Student: A tryptophan stands out at this site on our target, a lytic transglycosylase from Roseomonas.

Target: MRAPLIAATAALALLALTPARAEGVTDTTVATATECIRAAAVLHRVPSGAIVLLLSVEGGAIGRTSGNTNGTVDIGPMQVNEIHLPALARRWHTSVAGAREALLNNFCANVEAGAWILRNALDSAGGDFWEGVGRYHSSTEVYKTRYLRRVLEHAERLRRIASGSAVPPAR

Starting minibinder: MTKEERYRRLHEFLDAVDRGELPLEAYIALVLLFKRARGGKDPDDPNLTPEEREELYREAAEAFRREVERRRRR

In silico complex, binder last:
């Protein structure tokens, strides 16, 4: 009788350290992500749909960084560039290291930062909304245009799949 | 495509979200499914072969349909 209890306990501990815990985080993450995106959209006066598009096109994730040709690093789900760290540290009343940690590992902090940067880009564009969205990526015309073409591909793919359309090439 | 057409079609997405064509959660779930497939890789990652990219989209779309179905039974 004791051996079956020990084996069951060990199996539960193993499951707790493996796929079951990952699935629970996934479900909570969708609900939490939605709340964070809505909050960031309200706080920075940007459309929540625009935040969704940037999350999709940038391709980052929690714990992920990407190097740039200029030697800087993009951080986390929204790919926030590290050049923003001093300003984020001031806004968040924390150290630069603390801001970097939050960008890398905290989904809601990363999305708030991305929305803040998007708002700055929109303001710089003098009311030309999609010009401002392109400036999230680059001020250089050819790179902005390429970026906005990718954003459109993501917008149409998301809408098609979410509405029940088959994934290419199925539709 | 002209810049004006691209901006119009981009704005159609924002309008669809704003008028609630689908719940915002549906778009967010799909984005998160894409990020988790292939260990958090971007579907447009240049290191993916075309076959891997197509499979990623198909897997995410199927997972999404199953999730929607599961929630409707509740």

What meets that tryptophan?

Tutor: Target W130 meets Y7, L10, H11 and L14 on the binder's first helix. All structures and binding effects here come from prediction, not laboratory measurement.

Student: The first trial makes I28A and K35F in binder helix 2. I28 rests against target T34 and I37; K35 hydrogen-bonds to the target backbone at L55 and G60. Does this improve, impair or maintain binding?

Tutor: It likely impairs it. The binder shifts, and both new residues only graze the target. Alanine's short reach and phenylalanine's inability to donate those bonds may both matter.

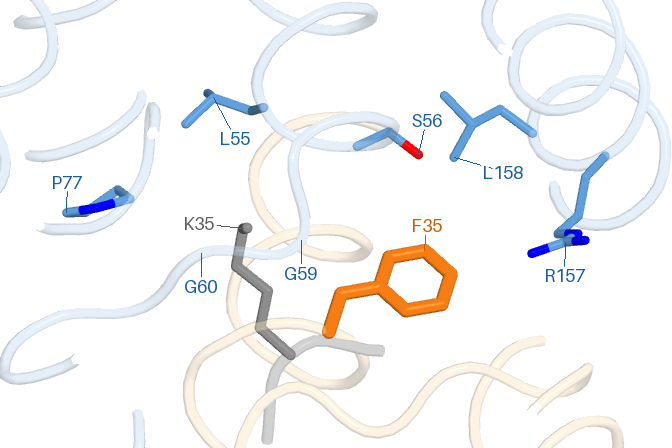
K35F, with the old side chain gray, the new orange, and target residues including L55 and G60 blue. Dashes in these pictures mark polar contacts in a single prediction; the description keeps to bonds found in a majority of the models.

Student: Next come F13Q, R36G and F64W. In helix 1, F13 contacts target G49, L53, A155, L158 and R159. Loop residue R36 grazes target T29, and F64 in helix 3 meets A162. Does the binder hold on differently?

Tutor: Yes, its predicted hold is far weaker. Q13 keeps only target A155, G36 has no stable partner, and W64 skims A162. Putting polar glutamine in a largely hydrophobic patch is a plausible cause.

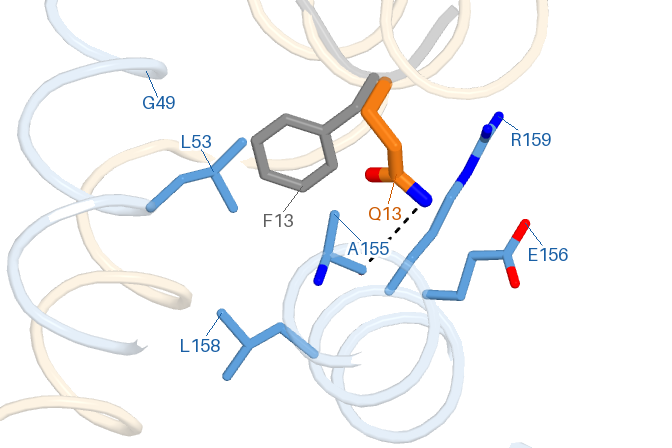
F13Q beside target L53, A155 and L158.

Student: A60G and R71A change helix 3 residues with no consistent target contact. Is this predicted to be the better binder?

Tutor: Yes, predicted better, so it becomes the parent sequence, the base for further substitutions. Binder G60 brushes target I161, while A71 stays clear. Binder D42 and P43 gain target R157, and Y57 gains I161, though the substituted residues' own contacts don't explain the improvement.

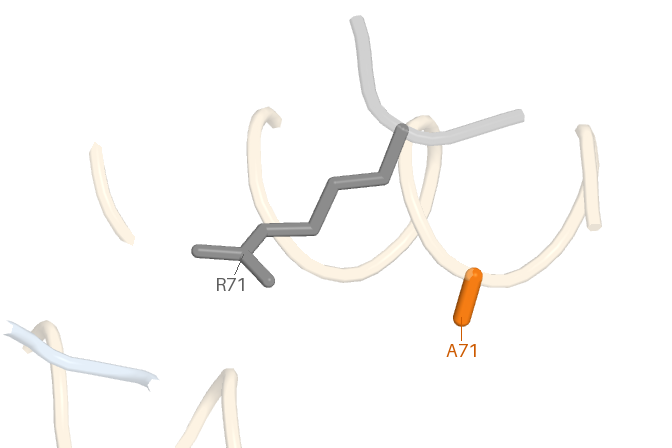
R71A, with the old binder laid onto the new pose and no target residue close enough to draw.

Student: Consider L10F, F13N and I28Q. L10 touches target W130, V151 and L152, F13 the patch around L53, and I28 meets I37. Should we expect improvement?

Tutor: No, expect a steep decline. The variant cannot be placed reliably, so its contacts are unknown. Perhaps two polar replacements and a bulkier ring spoil the hydrophobic face.

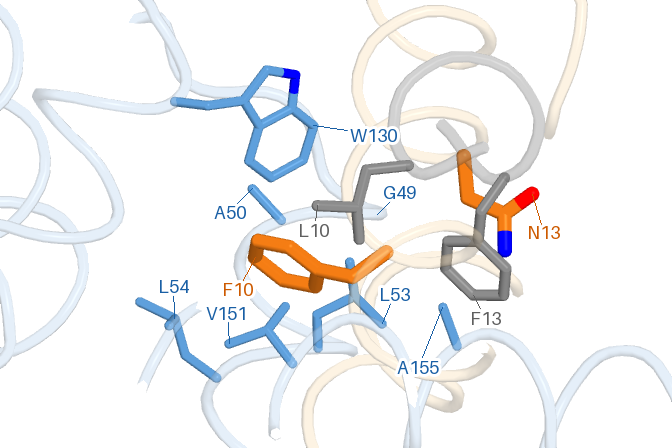
L10F and F13N laid onto the earlier pose, near target L53, W130 and V151.

Student: Would I regret ordering R9K, E25M and V31Y? R9 and E25 form salt bridges with target E156 and R38 respectively; V31, in helix 2, nestles against target L55, S56 and L158.

Tutor: Probably; predicted binding gets much worse. K9 keeps its bridge, but the binder sits differently, with M25 at target L158 and R159 and Y31 just reaching V30. Losing glutamate's charge or crowding valine's space could be responsible.

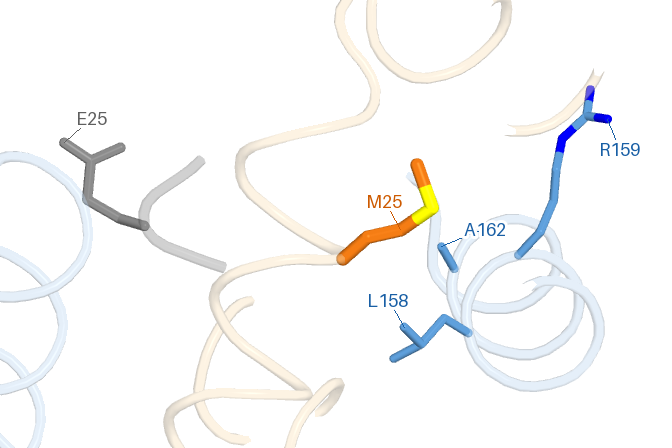
E25M near target L158, R159 and A162, with the old binder laid onto the new pose.

Student: Estimate the effect of E25T with R53D. Besides its bridge, E25 touches target V30 and T34. R53, in helix 3, contacts target P168 and hydrogen-bonds to P169's backbone.

Tutor: It likely impairs binding greatly. T25 retains only target T34. D53 pairs with target R157, while binder D42 loses that pairing. Both E25 replacements drop the bridge to target R38, suggesting it matters, though neither comes alone.

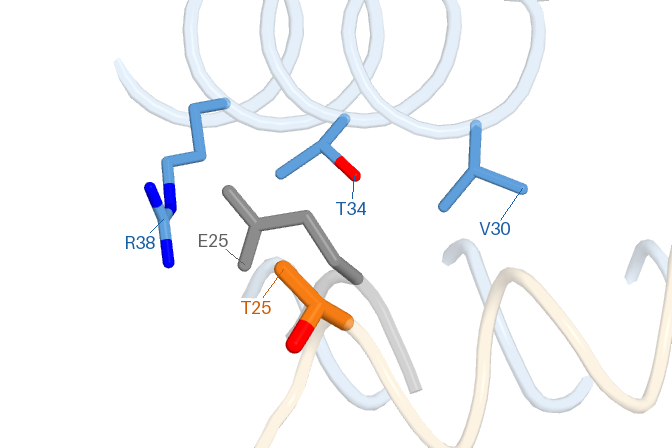
E25T beside target V30, T34 and R38.

Student: Now take binder L22Y, G60A and A61E. Loop residue L22 leans on target A162; the other two graze I161, with position 61 also brushing A166. Does the hold change?

Tutor: Yes, it is predicted to hold better, and this becomes the parent sequence. Y22 keeps target A162, adds P168 and P169, and hydrogen-bonds to V167's backbone. Restored A60 meets target I161, while E61 contacts I161, G164 and S165. Aromatic rings suit proline surfaces, so engaging the target's tail may help, but all three substitutions could contribute.

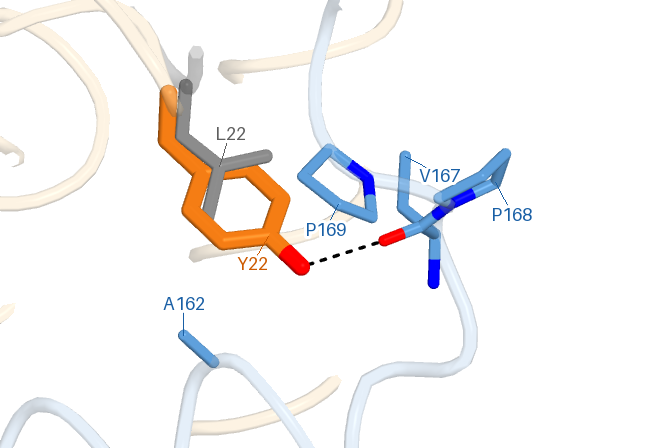
L22Y with target A162, V167, P168 and P169.

Student: Is Y7W, H11Q and F64L predicted to be a better combination? Y7 touches target W130 and L148, H11 hydrogen-bonds to W130, and F64 lies against A162 and S165.

Tutor: No, predicted far worse. W7 keeps both partners, Q11 scarcely reaches target W130, and L64 meets I161 and A162. The lost hydrogen bond may contribute: glutamine is polar, but lacks histidine's ring geometry.

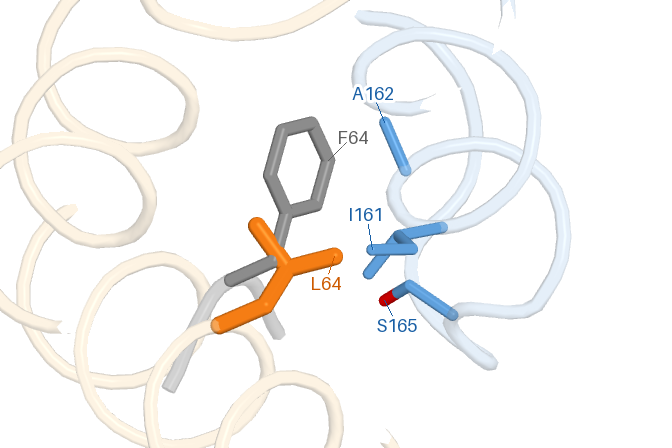
F64L beside target I161, A162 and S165.

Student: Should we expect improvement from H11K and L24P? H11 has that bond to target W130, and L24, in helix 2, contacts target T34, R38 and S48.

Tutor: No, expect a large decline. No dependable placement emerges to explain it. Lysine may be a poor replacement for the ring, and proline may distort the helix.

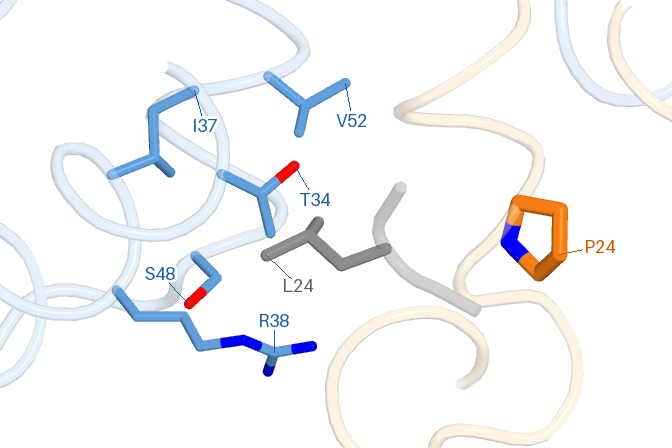
L24P laid onto the earlier pose, near target T34, R38 and S48.

Student: Would I regret ordering L32M and R38L? L32, in helix 2, touches target V30 and F107; the binder's own R38, in a loop, has no regular partner.

Tutor: Not really; predicted binding is about unchanged, and the parent sequence stays. M32 contacts target T29 and V30, while L38 remains unengaged. Methionine presumably offers similar hydrophobic coverage.

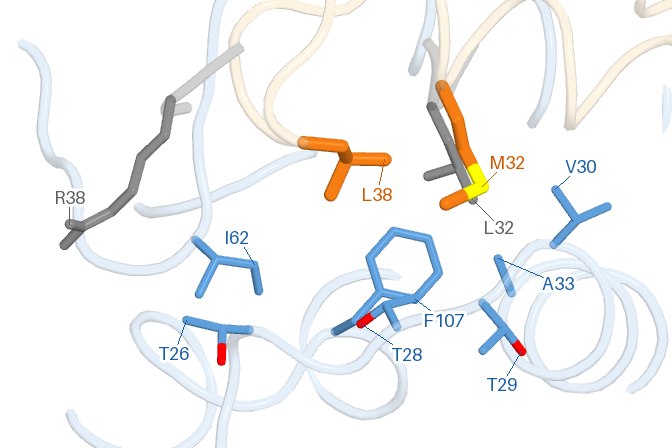
L32M and R38L with target T29, V30 and F107.

Student: Do Y22I, F34L and E61A improve, impair or maintain binding? Y22 holds the target's tail, F34 in helix 2 meets target R157 and I161, and E61 spans I161, G164 and S165.

Tutor: They likely impair it severely. I22 loses stable contact, L34 and A61 only skim the target, and neighbouring binder E21 releases the tail. The smaller side chains probably leave this surface poorly covered.

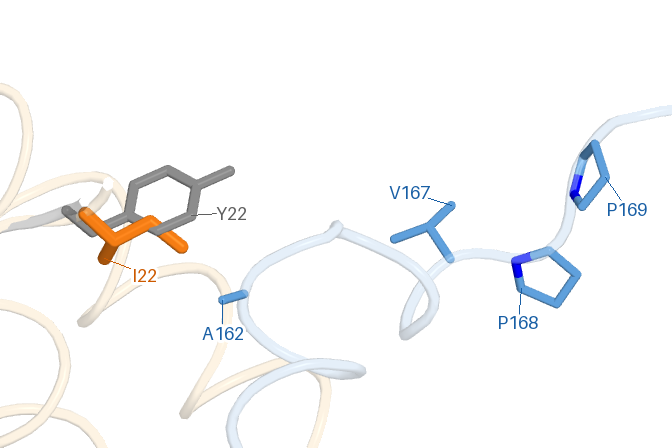
Y22I near target A162, V167, P168 and P169.

Student: With Y22V, I28L and F64L, does the binder hold differently? Y22 again starts on the tail, I28 on target I37, and F64 on A162 and S165.

Tutor: Yes, it loses much of its modelled hold. V22 keeps only target A162, L28 adds A33 and T34, and L64 trades S165 for I161. Lost tail contacts may explain it, although F64L also appeared in an earlier large decline.

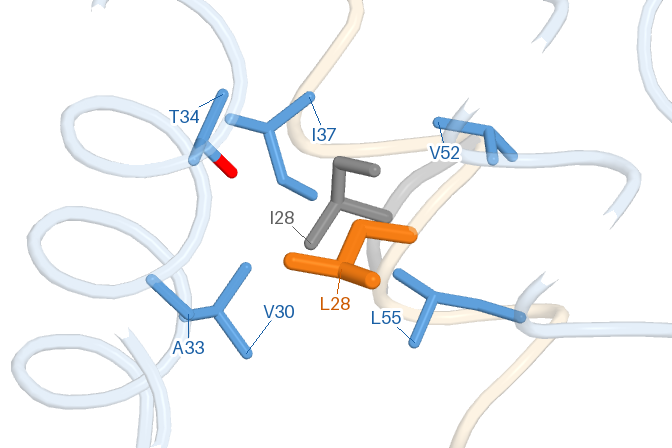
I28L among target A33, T34 and I37.

Student: L10W and I28F enlarge residues touching target W130, V151 and L152, and target I37, respectively. Is that predicted to bind better?

Tutor: No, predicted worse. W10 gains target L53 and F129 but loses W130; F28 adds A33, L55 and F107. Binder R6 and Y7 both lose target L148, so the extra bulk may unseat helix 1.

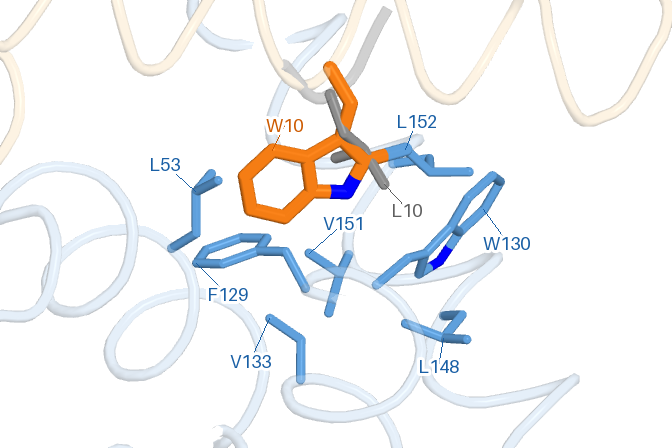
L10W among target L53, F129, W130 and L152.

Student: Should F13L with R72F bring improvement? F13 contacts target L53, A155, L158 and R159; R72, in helix 3, hydrogen-bonds to target P168's backbone.

Tutor: No, expect a sharp decline. L13 loses target L158, and F72 rests on A170 without the hydrogen bond. Leucine may underfill the patch, the tail may lose an anchor, or both.

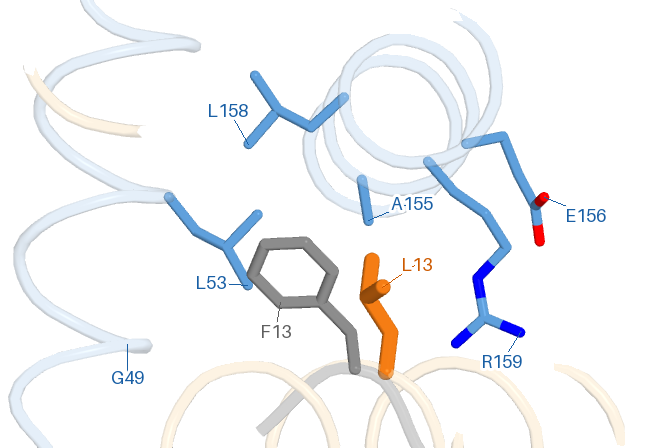
F13L beside target L53, A155, L158 and R159.

Student: Would I regret K35Y, A60R and R65S? K35 bonds to the target backbone at L55, E58, G60 and P77. A60 touches target I161; R65, in helix 3, bonds to S165's backbone and touches V167.

Tutor: Probably; computed binding is far worse. Y35 lies against target G60 and A61 without those bonds, R60 keeps I161, and S65 makes only glancing contact. Lysine's ammonium group likely suits the clustered backbone carbonyls better than either aromatic replacement, though its effect is never isolated.

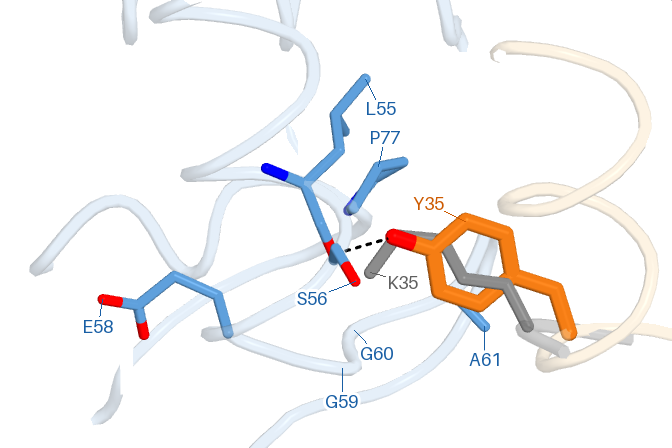
K35Y with target L55, E58, G60, A61 and P77.

Student: Which design is best overall?

Tutor: The one carrying L22Y, A61E and R71A, with position 60 back to alanine. It is predicted to bind far better than the start, with a confidently modelled interface.

Final sequence: MTKEERYRRLHEFLDAVDRGEYPLEAYIALVLLFKRARGGKDPDDPNLTPEEREELYREAEEAFRREVERARRR

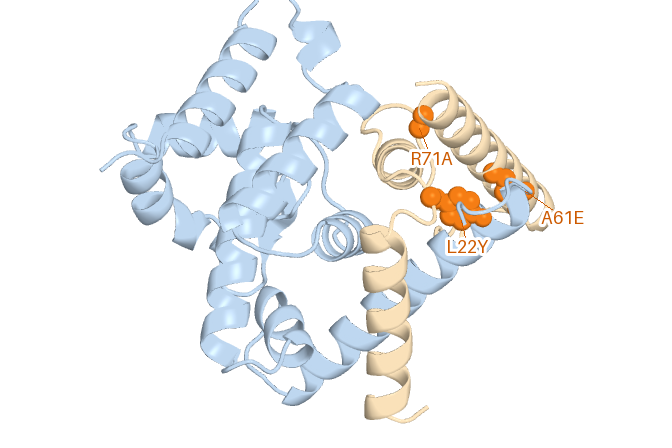
The final complex, with the target pale blue, the binder pale orange, and side chains differing from the start as orange spheres.

Student: What does this target want from a binder?

Tutor: The substitutions came in groups, so individual preferences are inferences. On binder helix 1, the predictions favor L10 and hydrogen-bonding H11 against target W130, with F13's ring in the patch around target L53. On helix 2, they favor aliphatic L24, I28 and V31, acidic E25 facing target R38, and K35 donating bonds to target backbone. Position 32 appears to tolerate methionine.

Along the target's last helix and tail, they favor binder aromatics Y22, F34 and F64, the long side chain of E61, and backbone-bonding R65 and R72. They disfavor shrinking those aromatics, making position 13 polar, adding bulky rings at 10, 28 or 31, and giving up the charges at 25 and 35.